# A minibinder against a RelE/ParE family toxin

Target, a bacterial type II toxin-antitoxin system RelE/ParE family toxin: MAFRLEYRESAARQLRKLDRPIARAILDYMDEVADLDDPRSKGKGLSGELVGLWRYRVGDFRIICRIVDSEVLIVALEIVHRANPYC

Starting minibinder, 65 residues: DEEEDNRIDLNMILRVLFMRRYRKSRKANPKKVKKILKKIEKLKDKSEDEMNSEFKKIMKEFEAQ

This is the structural model for those sequences.
Amino acid sequence: MAFRLEYRESAARQLRKLDRPIARAILDYMDEVADLDDPRSKGKGLSGELVGLWRYRVGDFRIICRIVDSEVLIVALEIVHRANPYC
Amino acid sequence: DEEEDNRIDLNMILRVLFMRRYRKSRKANPKKVKKILKKIEKLKDKSEDEMNSEFKKIMKEFEAQ
């Protein structure tokens, strides 16, 4: 069953700031992840203080997600650029 | 090198999460924030487990103030 994909306000704002081709690449990648039988088959799970979060890579960007199995939902929490992560 | 890239990613993510917590705080102190970011950055060459453990200590100290 395909997962639903939502972007939290902070991630949506970060996405709107990006050049169109970059934003499209991130959107397409995350749509692909959401269509997987197991969205955890891509990316990497985080540990320690970040347990429960999943990280995906698209070029120089990292997408931090929460995967909520009970709701069949992926929530993109943050979209950050390696060179300029605080914006 | 996958292991190095994972450490770089984790270090960056920890810094971002600290900044998110700081931006939501009313107690803004730019000098302290810069000092804490430096402490986290210095962990970049440690293992992921060590990096997570030290980050937890740093955050406890920050929140206790």

The target's strands presented a basic cluster (Arg55, Arg57, Arg62) beside nonpolar Ile64 and Val80 and acidic Glu78. Two loops completed the site, one running from Lys44 to Leu50 and the other carrying Arg82, Pro85 and Tyr86. The binder laid helix 1 across this surface, with further contacts from helices 2, 3 and 4.

All structures and outcomes here were computed, and none was tested experimentally. Each step introduced two binder mutations into the running best, and they were carried forward only if predicted binding improved.

## 1. E2Y+E48Q

Binder Glu2, in helix 1, formed a salt bridge with target Arg57, and Glu48, in helix 4, formed one with target Lys44. E2Y+E48Q was a predicted loss for binding. Tyr2 found no lasting contact and Gln48 only grazed Lys44. Removing two negative charges opposite a basic surface probably explained the decline.

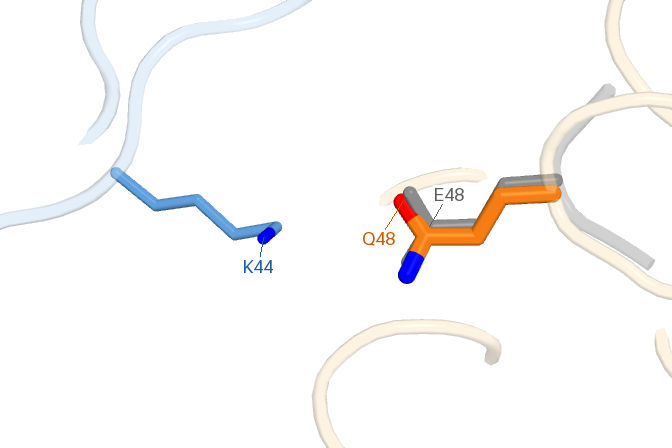
E48Q near target Lys44, with the old side chain gray, the new one orange and target residues blue. Only one of the repeated predictions is pictured each time, with dashes for its possible hydrogen bonds; only those that persist from model to model count as bonds in the text.

## 2. R15K+R23Y

Binder Arg15, in helix 1, packed against and hydrogen-bonded to target Tyr86, whose backbone accepted a hydrogen bond from Arg23 in helix 2. For the R15K+R23Y variant, binding was expected to be weaker than the running best's. Lys15 kept only the packing and Tyr23 disengaged. Arginine's long reach and multiple donors may have suited this end of the target better.

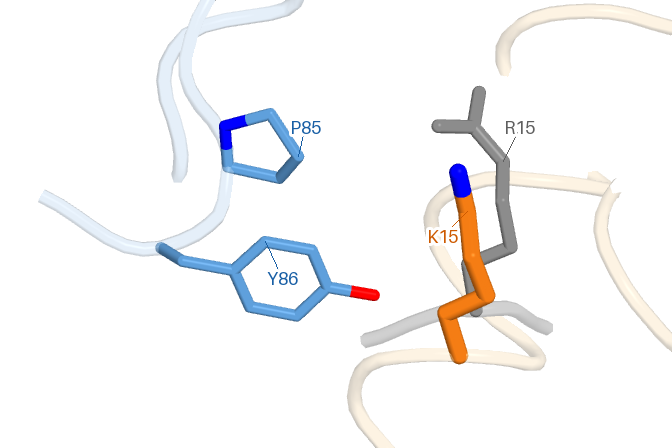
R15K with target Pro85 and Tyr86.

## 3. N6D+M12F

In helix 1, binder Asn6 lay against target Lys44 and hydrogen-bonded to Arg55 and Arg57, while Met12 nestled among target Arg62, Val80, Arg82 and Pro85. Under N6D+M12F, predicted binding was much worse. The binder could no longer be placed reliably. A rigid ring may have fitted poorly where flexible methionine had lain, but the two effects could not be separated.

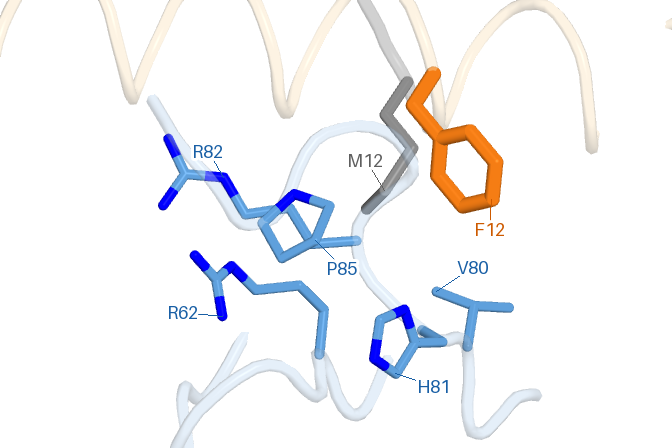
M12F among target Arg62, Val80, His81, Arg82 and Pro85.

## 4. D5E+L37A

Binder Asp5, in helix 1, only brushed target Arg57 and Arg82, and Leu37, in helix 3, packed against target Tyr86. D5E+L37A tightened the modelled grip and became the running best. Glu5 formed a salt bridge with Arg82, while Ala37 lost the Tyr86 contact. Binder Arg20 also gained a hydrogen bond to the backbone of target Ile79. Glutamate's extra methylene plausibly brought the charge within reach of Arg82, outweighing the lost packing.

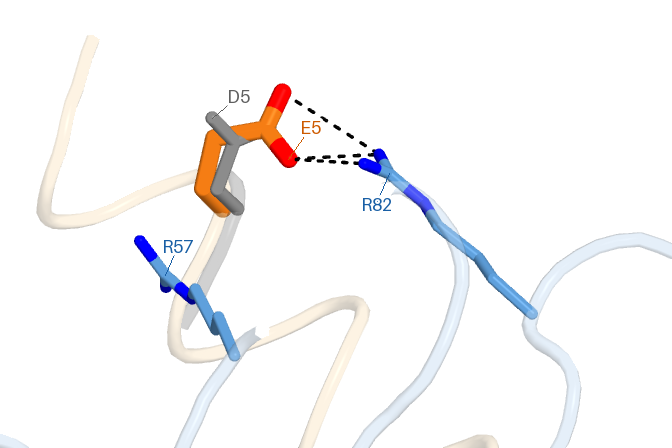
D5E with target Arg57 and Arg82.

## 5. M19Y+D45G

Binder Met19, in helix 1, rested on target Tyr86, whereas Asp45 sat in a binder loop without a stable target contact. M19Y+D45G was computed to be a loss for binding. Tyr19 still packed against Tyr86 and Gly45 remained unengaged, so the contacts offered no explanation.

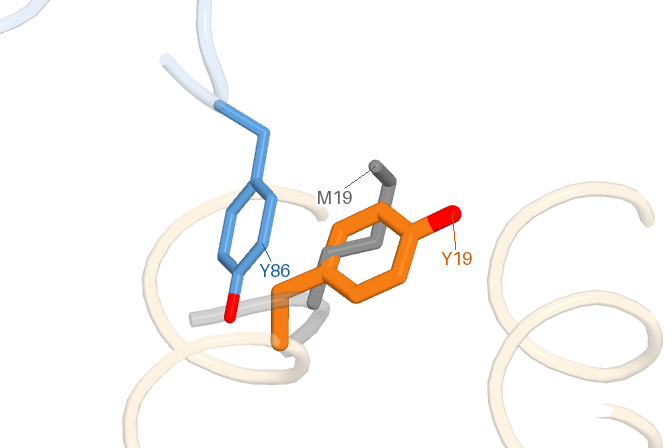
M19Y beside target Tyr86.

## 6. L14V+L17W

Binder Leu14 and Leu17, both in helix 1, packed against target Leu50, and Leu17 also reached Glu78. With L14V+L17W, binding was expected to fall below the running best's. Trp17 spread over target Leu50, Leu53, Ile64, Leu77 and Glu78, but the shorter Val14 scarcely met Leu50. The indole may have crowded the site, or valine may have cost packing and helix stability.

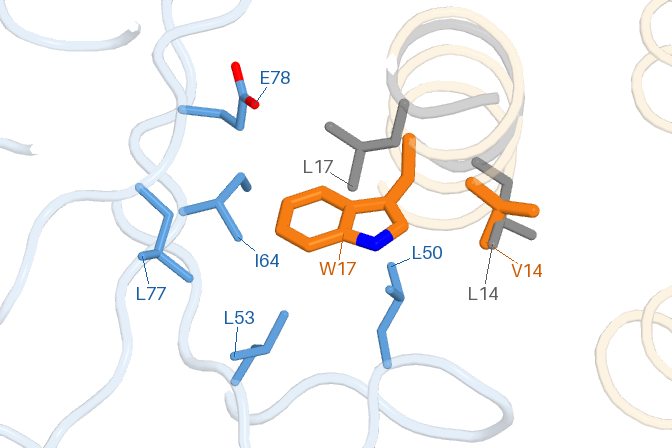
L14V+L17W with target Leu50, Leu53, Ile64, Leu77 and Glu78.

## 7. L10Y+M12L

In helix 1, binder Leu10 skimmed target Ser47 and Leu50, and Met12 packed against target Arg62, Val80 and Arg82. Under L10Y+M12L, predicted binding was better, and both mutations were carried forward. Tyr10 packed on Ser47 and Leu50 and hydrogen-bonded to the backbone of Ser47 and Glu49. Leu12 exchanged Arg62 for Pro85, and binder Asn52 gained a hydrogen bond to the Glu49 backbone. Tyrosine probably suited this loop by offering both a flat face and a hydroxyl, although Leu12 may have contributed.

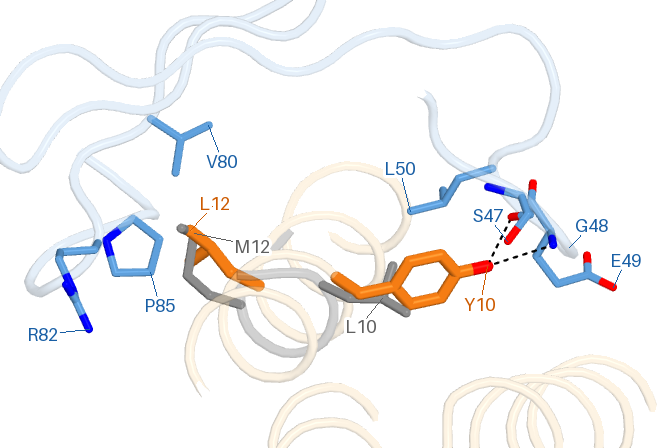
L10Y+M12L with target Ser47 to Leu50, Val80, Arg82 and Pro85.

## 8. E5F+N52T

Binder Glu5 paired with target Arg82. Asn52, in helix 4, packed against target Gly48 and Glu49 and hydrogen-bonded to the latter's backbone. E5F+N52T greatly loosened the predicted grip. Phe5 merely brushed target Arg57, and Thr52 retained only Gly48. An uncharged ring could not replace the salt bridge, and threonine was probably too short for the hydrogen bond.

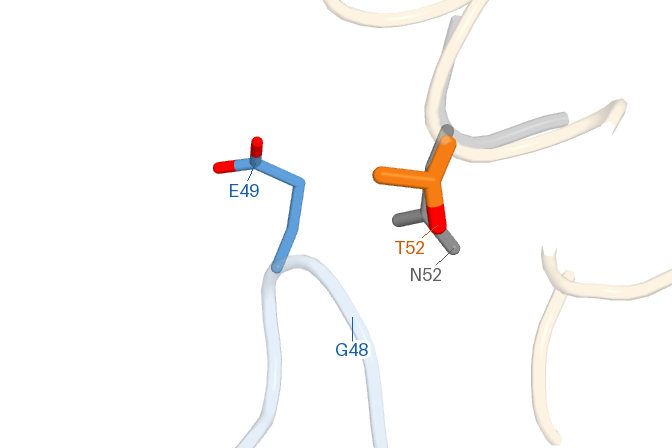
N52T with target Gly48 and Glu49.

## 9. R26V+A37L

Binder Arg26, in helix 2, had no persistent target contact, and Ala37, in helix 3, hardly reached target Tyr86. R26V+A37L was a predicted gain for binding and became the running best. The restored Leu37 packed against Tyr86 again, while Val26 stayed clear of the target. Recovered packing was the simplest explanation, suggesting that step 4 had succeeded despite Ala37, though an indirect benefit from Val26 remained possible.

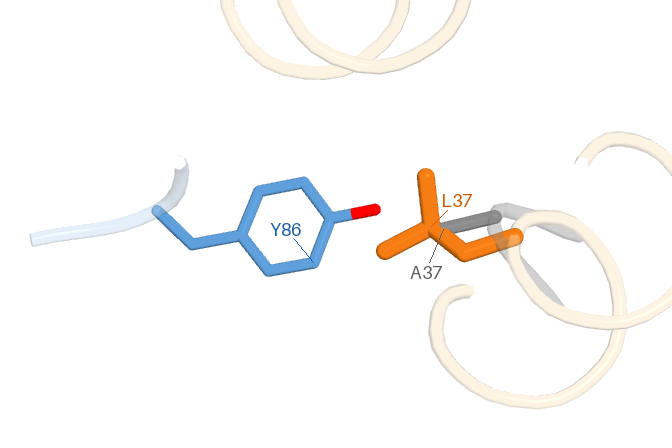
A37L beside target Tyr86.

## 10. N6D+N11S

Binder Asn6 still engaged target Lys44, Arg55 and Arg57, while Asn11, also in helix 1, had no regular partner on the target. The N6D+N11S variant was expected to bind more weakly than the running best. Asp6 formed salt bridges with all three basic residues and Ser11 made no lasting contact, but binder Ile13 lost touch with target Leu46. The cost of stripping water from the charges may have offset the new bridges, leaving lost packing or the serine to tip the balance.

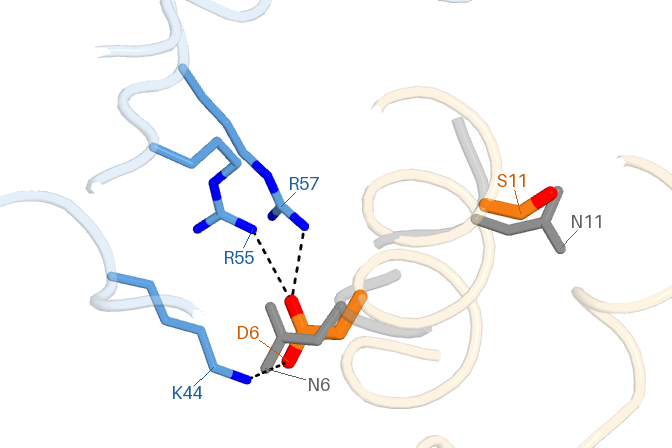
N6D+N11S with target Lys44, Arg55 and Arg57.

## 11. I13M+E48R

Binder Ile13, in helix 1, sat among target Leu46, Leu50, Arg55 and Ile64, and Glu48 now hydrogen-bonded to target Ser47. Under I13M+E48R, computed binding was far worse. Met13 kept Leu50 and Ile64 but traded Leu46 and Arg55 for Arg62, and binder Arg15 lost its hold on target Tyr86. Arg48 preserved the Ser47 bond. Branched isoleucine probably filled the hollow better, though the charge reversal near target Lys44 may also have hurt.

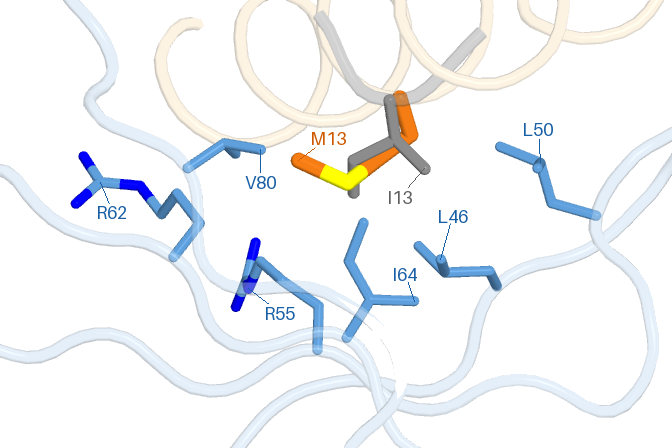
I13M among target Leu46, Leu50, Arg55, Arg62, Ile64 and Val80.

## 12. E5D+N52V

Binder Glu5 bridged to target Arg82, and Asn52 held target Gly48 and Glu49. E5D+N52V loosened the modelled grip. Asp5 only grazed Arg57 and Arg82, and Val52 made glancing contact with the loop, without a hydrogen bond. As in step 4, charge at position 5 seemed to need sufficient length, though losing the amide at 52 could also have been responsible.

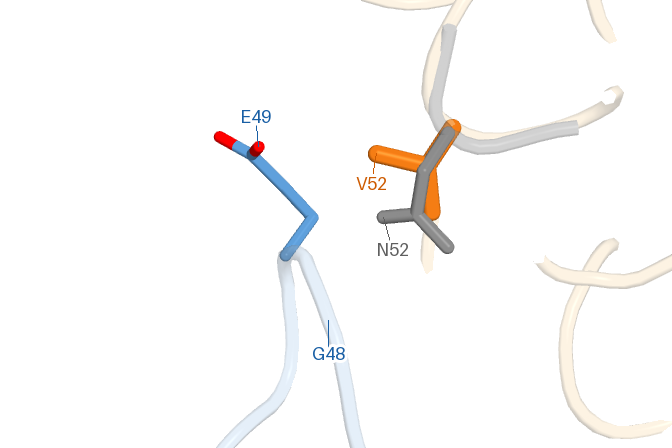
N52V with target Gly48 and Glu49.

## 13. N6D+F55M

Binder Asn6 hydrogen-bonded to target Arg55 and Arg57, and binder Phe55, in helix 4, packed against target Glu49. N6D+F55M was predicted to be roughly binding-neutral, so the running best stood. Asp6 again made its three salt bridges, while Met55 left the target and binder Lys56 lost its salt bridge to Glu49. Gains and losses may have cancelled, or both may have been small.

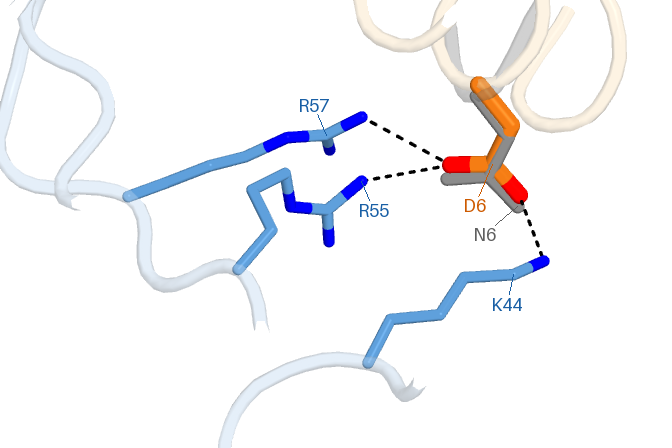
N6D with target Lys44, Arg55 and Arg57.

## 14. Y10D+L12M

Binder Tyr10 gripped the target loop from Ser47 to Leu50, and Leu12 lay against target Val80, Arg82 and Pro85. For Y10D+L12M, binding was expected to be much weaker than the running best's. Asp10 paired with target Lys44 instead, and binder Asn52 lost its contacts with target Glu49. Met12 kept leucine's partners and added Arg62. Since methionine had been tolerated earlier, losing tyrosine's packing and backbone hydrogen bonds was the likelier cause.

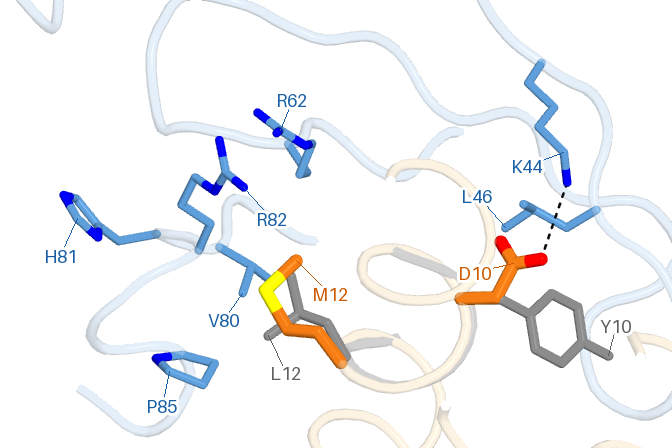
Y10D+L12M with target Lys44, Leu46, Arg62, Val80, Arg82 and Pro85.

## 15. D9G+R15L

Binder Asp9, in helix 1, formed salt bridges with target Arg55, Arg57 and Arg62, and Arg15 held target Tyr86. Under D9G+R15L, predicted binding was far worse, and no dependable binding arrangement emerged. Glycine removed the charge facing the arginine cluster and may have destabilized the helix, while leucine could not supply Arg15's hydrogen bond.

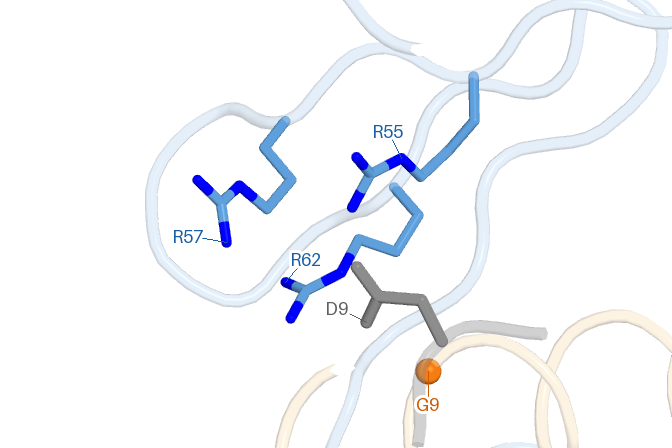
D9G opposite target Arg55, Arg57 and Arg62.

## 16. N6Q+V16D

Binder Asn6 fitted against target Lys44, Arg55 and Arg57, and Val16, in helix 1, packed on target Glu78 and Val80. N6Q+V16D sharply loosened the predicted grip, leaving the binder's position uncertain. Asp16 would have put a charge against nonpolar Val80 and like-charged Glu78, and glutamine may have been too long for position 6.

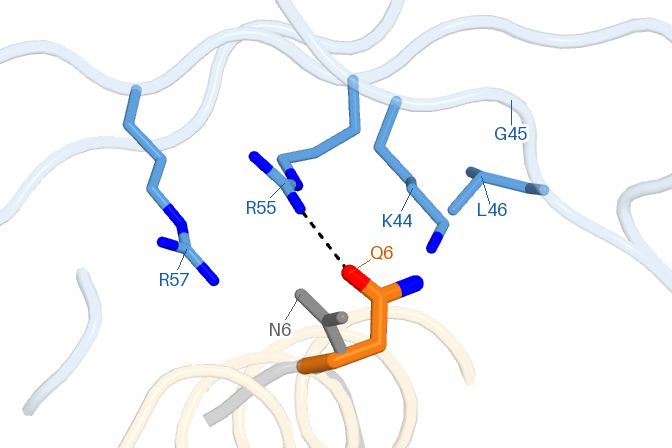
N6Q with target Lys44, Gly45, Leu46, Arg55 and Arg57.

## 17. N6D+L12F

Binder Asn6 faced target Lys44, Arg55 and Arg57, and Leu12 packed against target Val80, Arg82 and Pro85. N6D+L12F was a large predicted loss for binding. Asp6 formed its usual salt bridges, but Phe12 missed Pro85. Both variants with Phe12 fared much worse, whereas the other Asp6 variants suffered less or not at all, pointing to a poor fit for the ring.

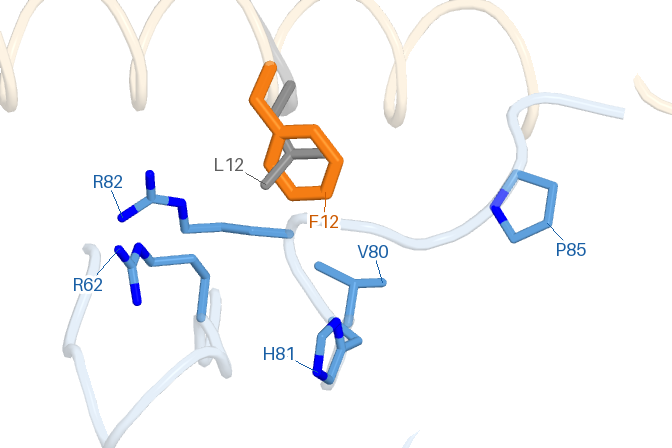
L12F among target Arg62, Val80, His81, Arg82 and Pro85.

## What the target wants from a binder

The best design was that of step 9, carrying D5E+L10Y+M12L+R26V relative to the start. It was predicted to bind far better than the starting design, through a confidently modelled interface.

Final sequence: DEEEENRIDYNLILRVLFMRRYRKSVKANPKKVKKILKKIEKLKDKSEDEMNSEFKKIMKEFEAQ

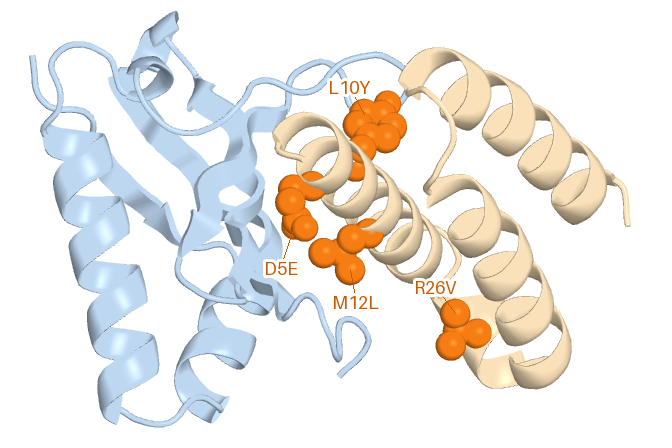
The final complex, with the target pale blue, the binder pale orange and side chains differing from the start as orange spheres.

With the caveat that mutations were always paired, the predictions favored an interface carried by helix 1. Its first turns needed polar partners for the target's arginines: a long acid at binder position 5 for Arg82, aspartate at 9 for Arg55, Arg57 and Arg62, and a short polar residue at 6, where aspartate showed no advantage over asparagine. Binder Tyr10 and Asn52 supplied packing and backbone hydrogen bonds to the loop around target Glu49. Moderately sized aliphatic residues at binder positions 12, 13, 14 and 16 covered target Leu46, Leu50, Ile64, Val80 and Pro85, while binder Arg15, Met19 and Leu37 surrounded target Tyr86.

The predictions argued against large rings at binder positions 12 and 17, acids at 10 and 16, short branched residues at 52, and removal of the acids facing the basic surface. Extra contacts or salt bridges were not enough by themselves, and the favored side chains appeared to match their surroundings in length and shape as well as charge.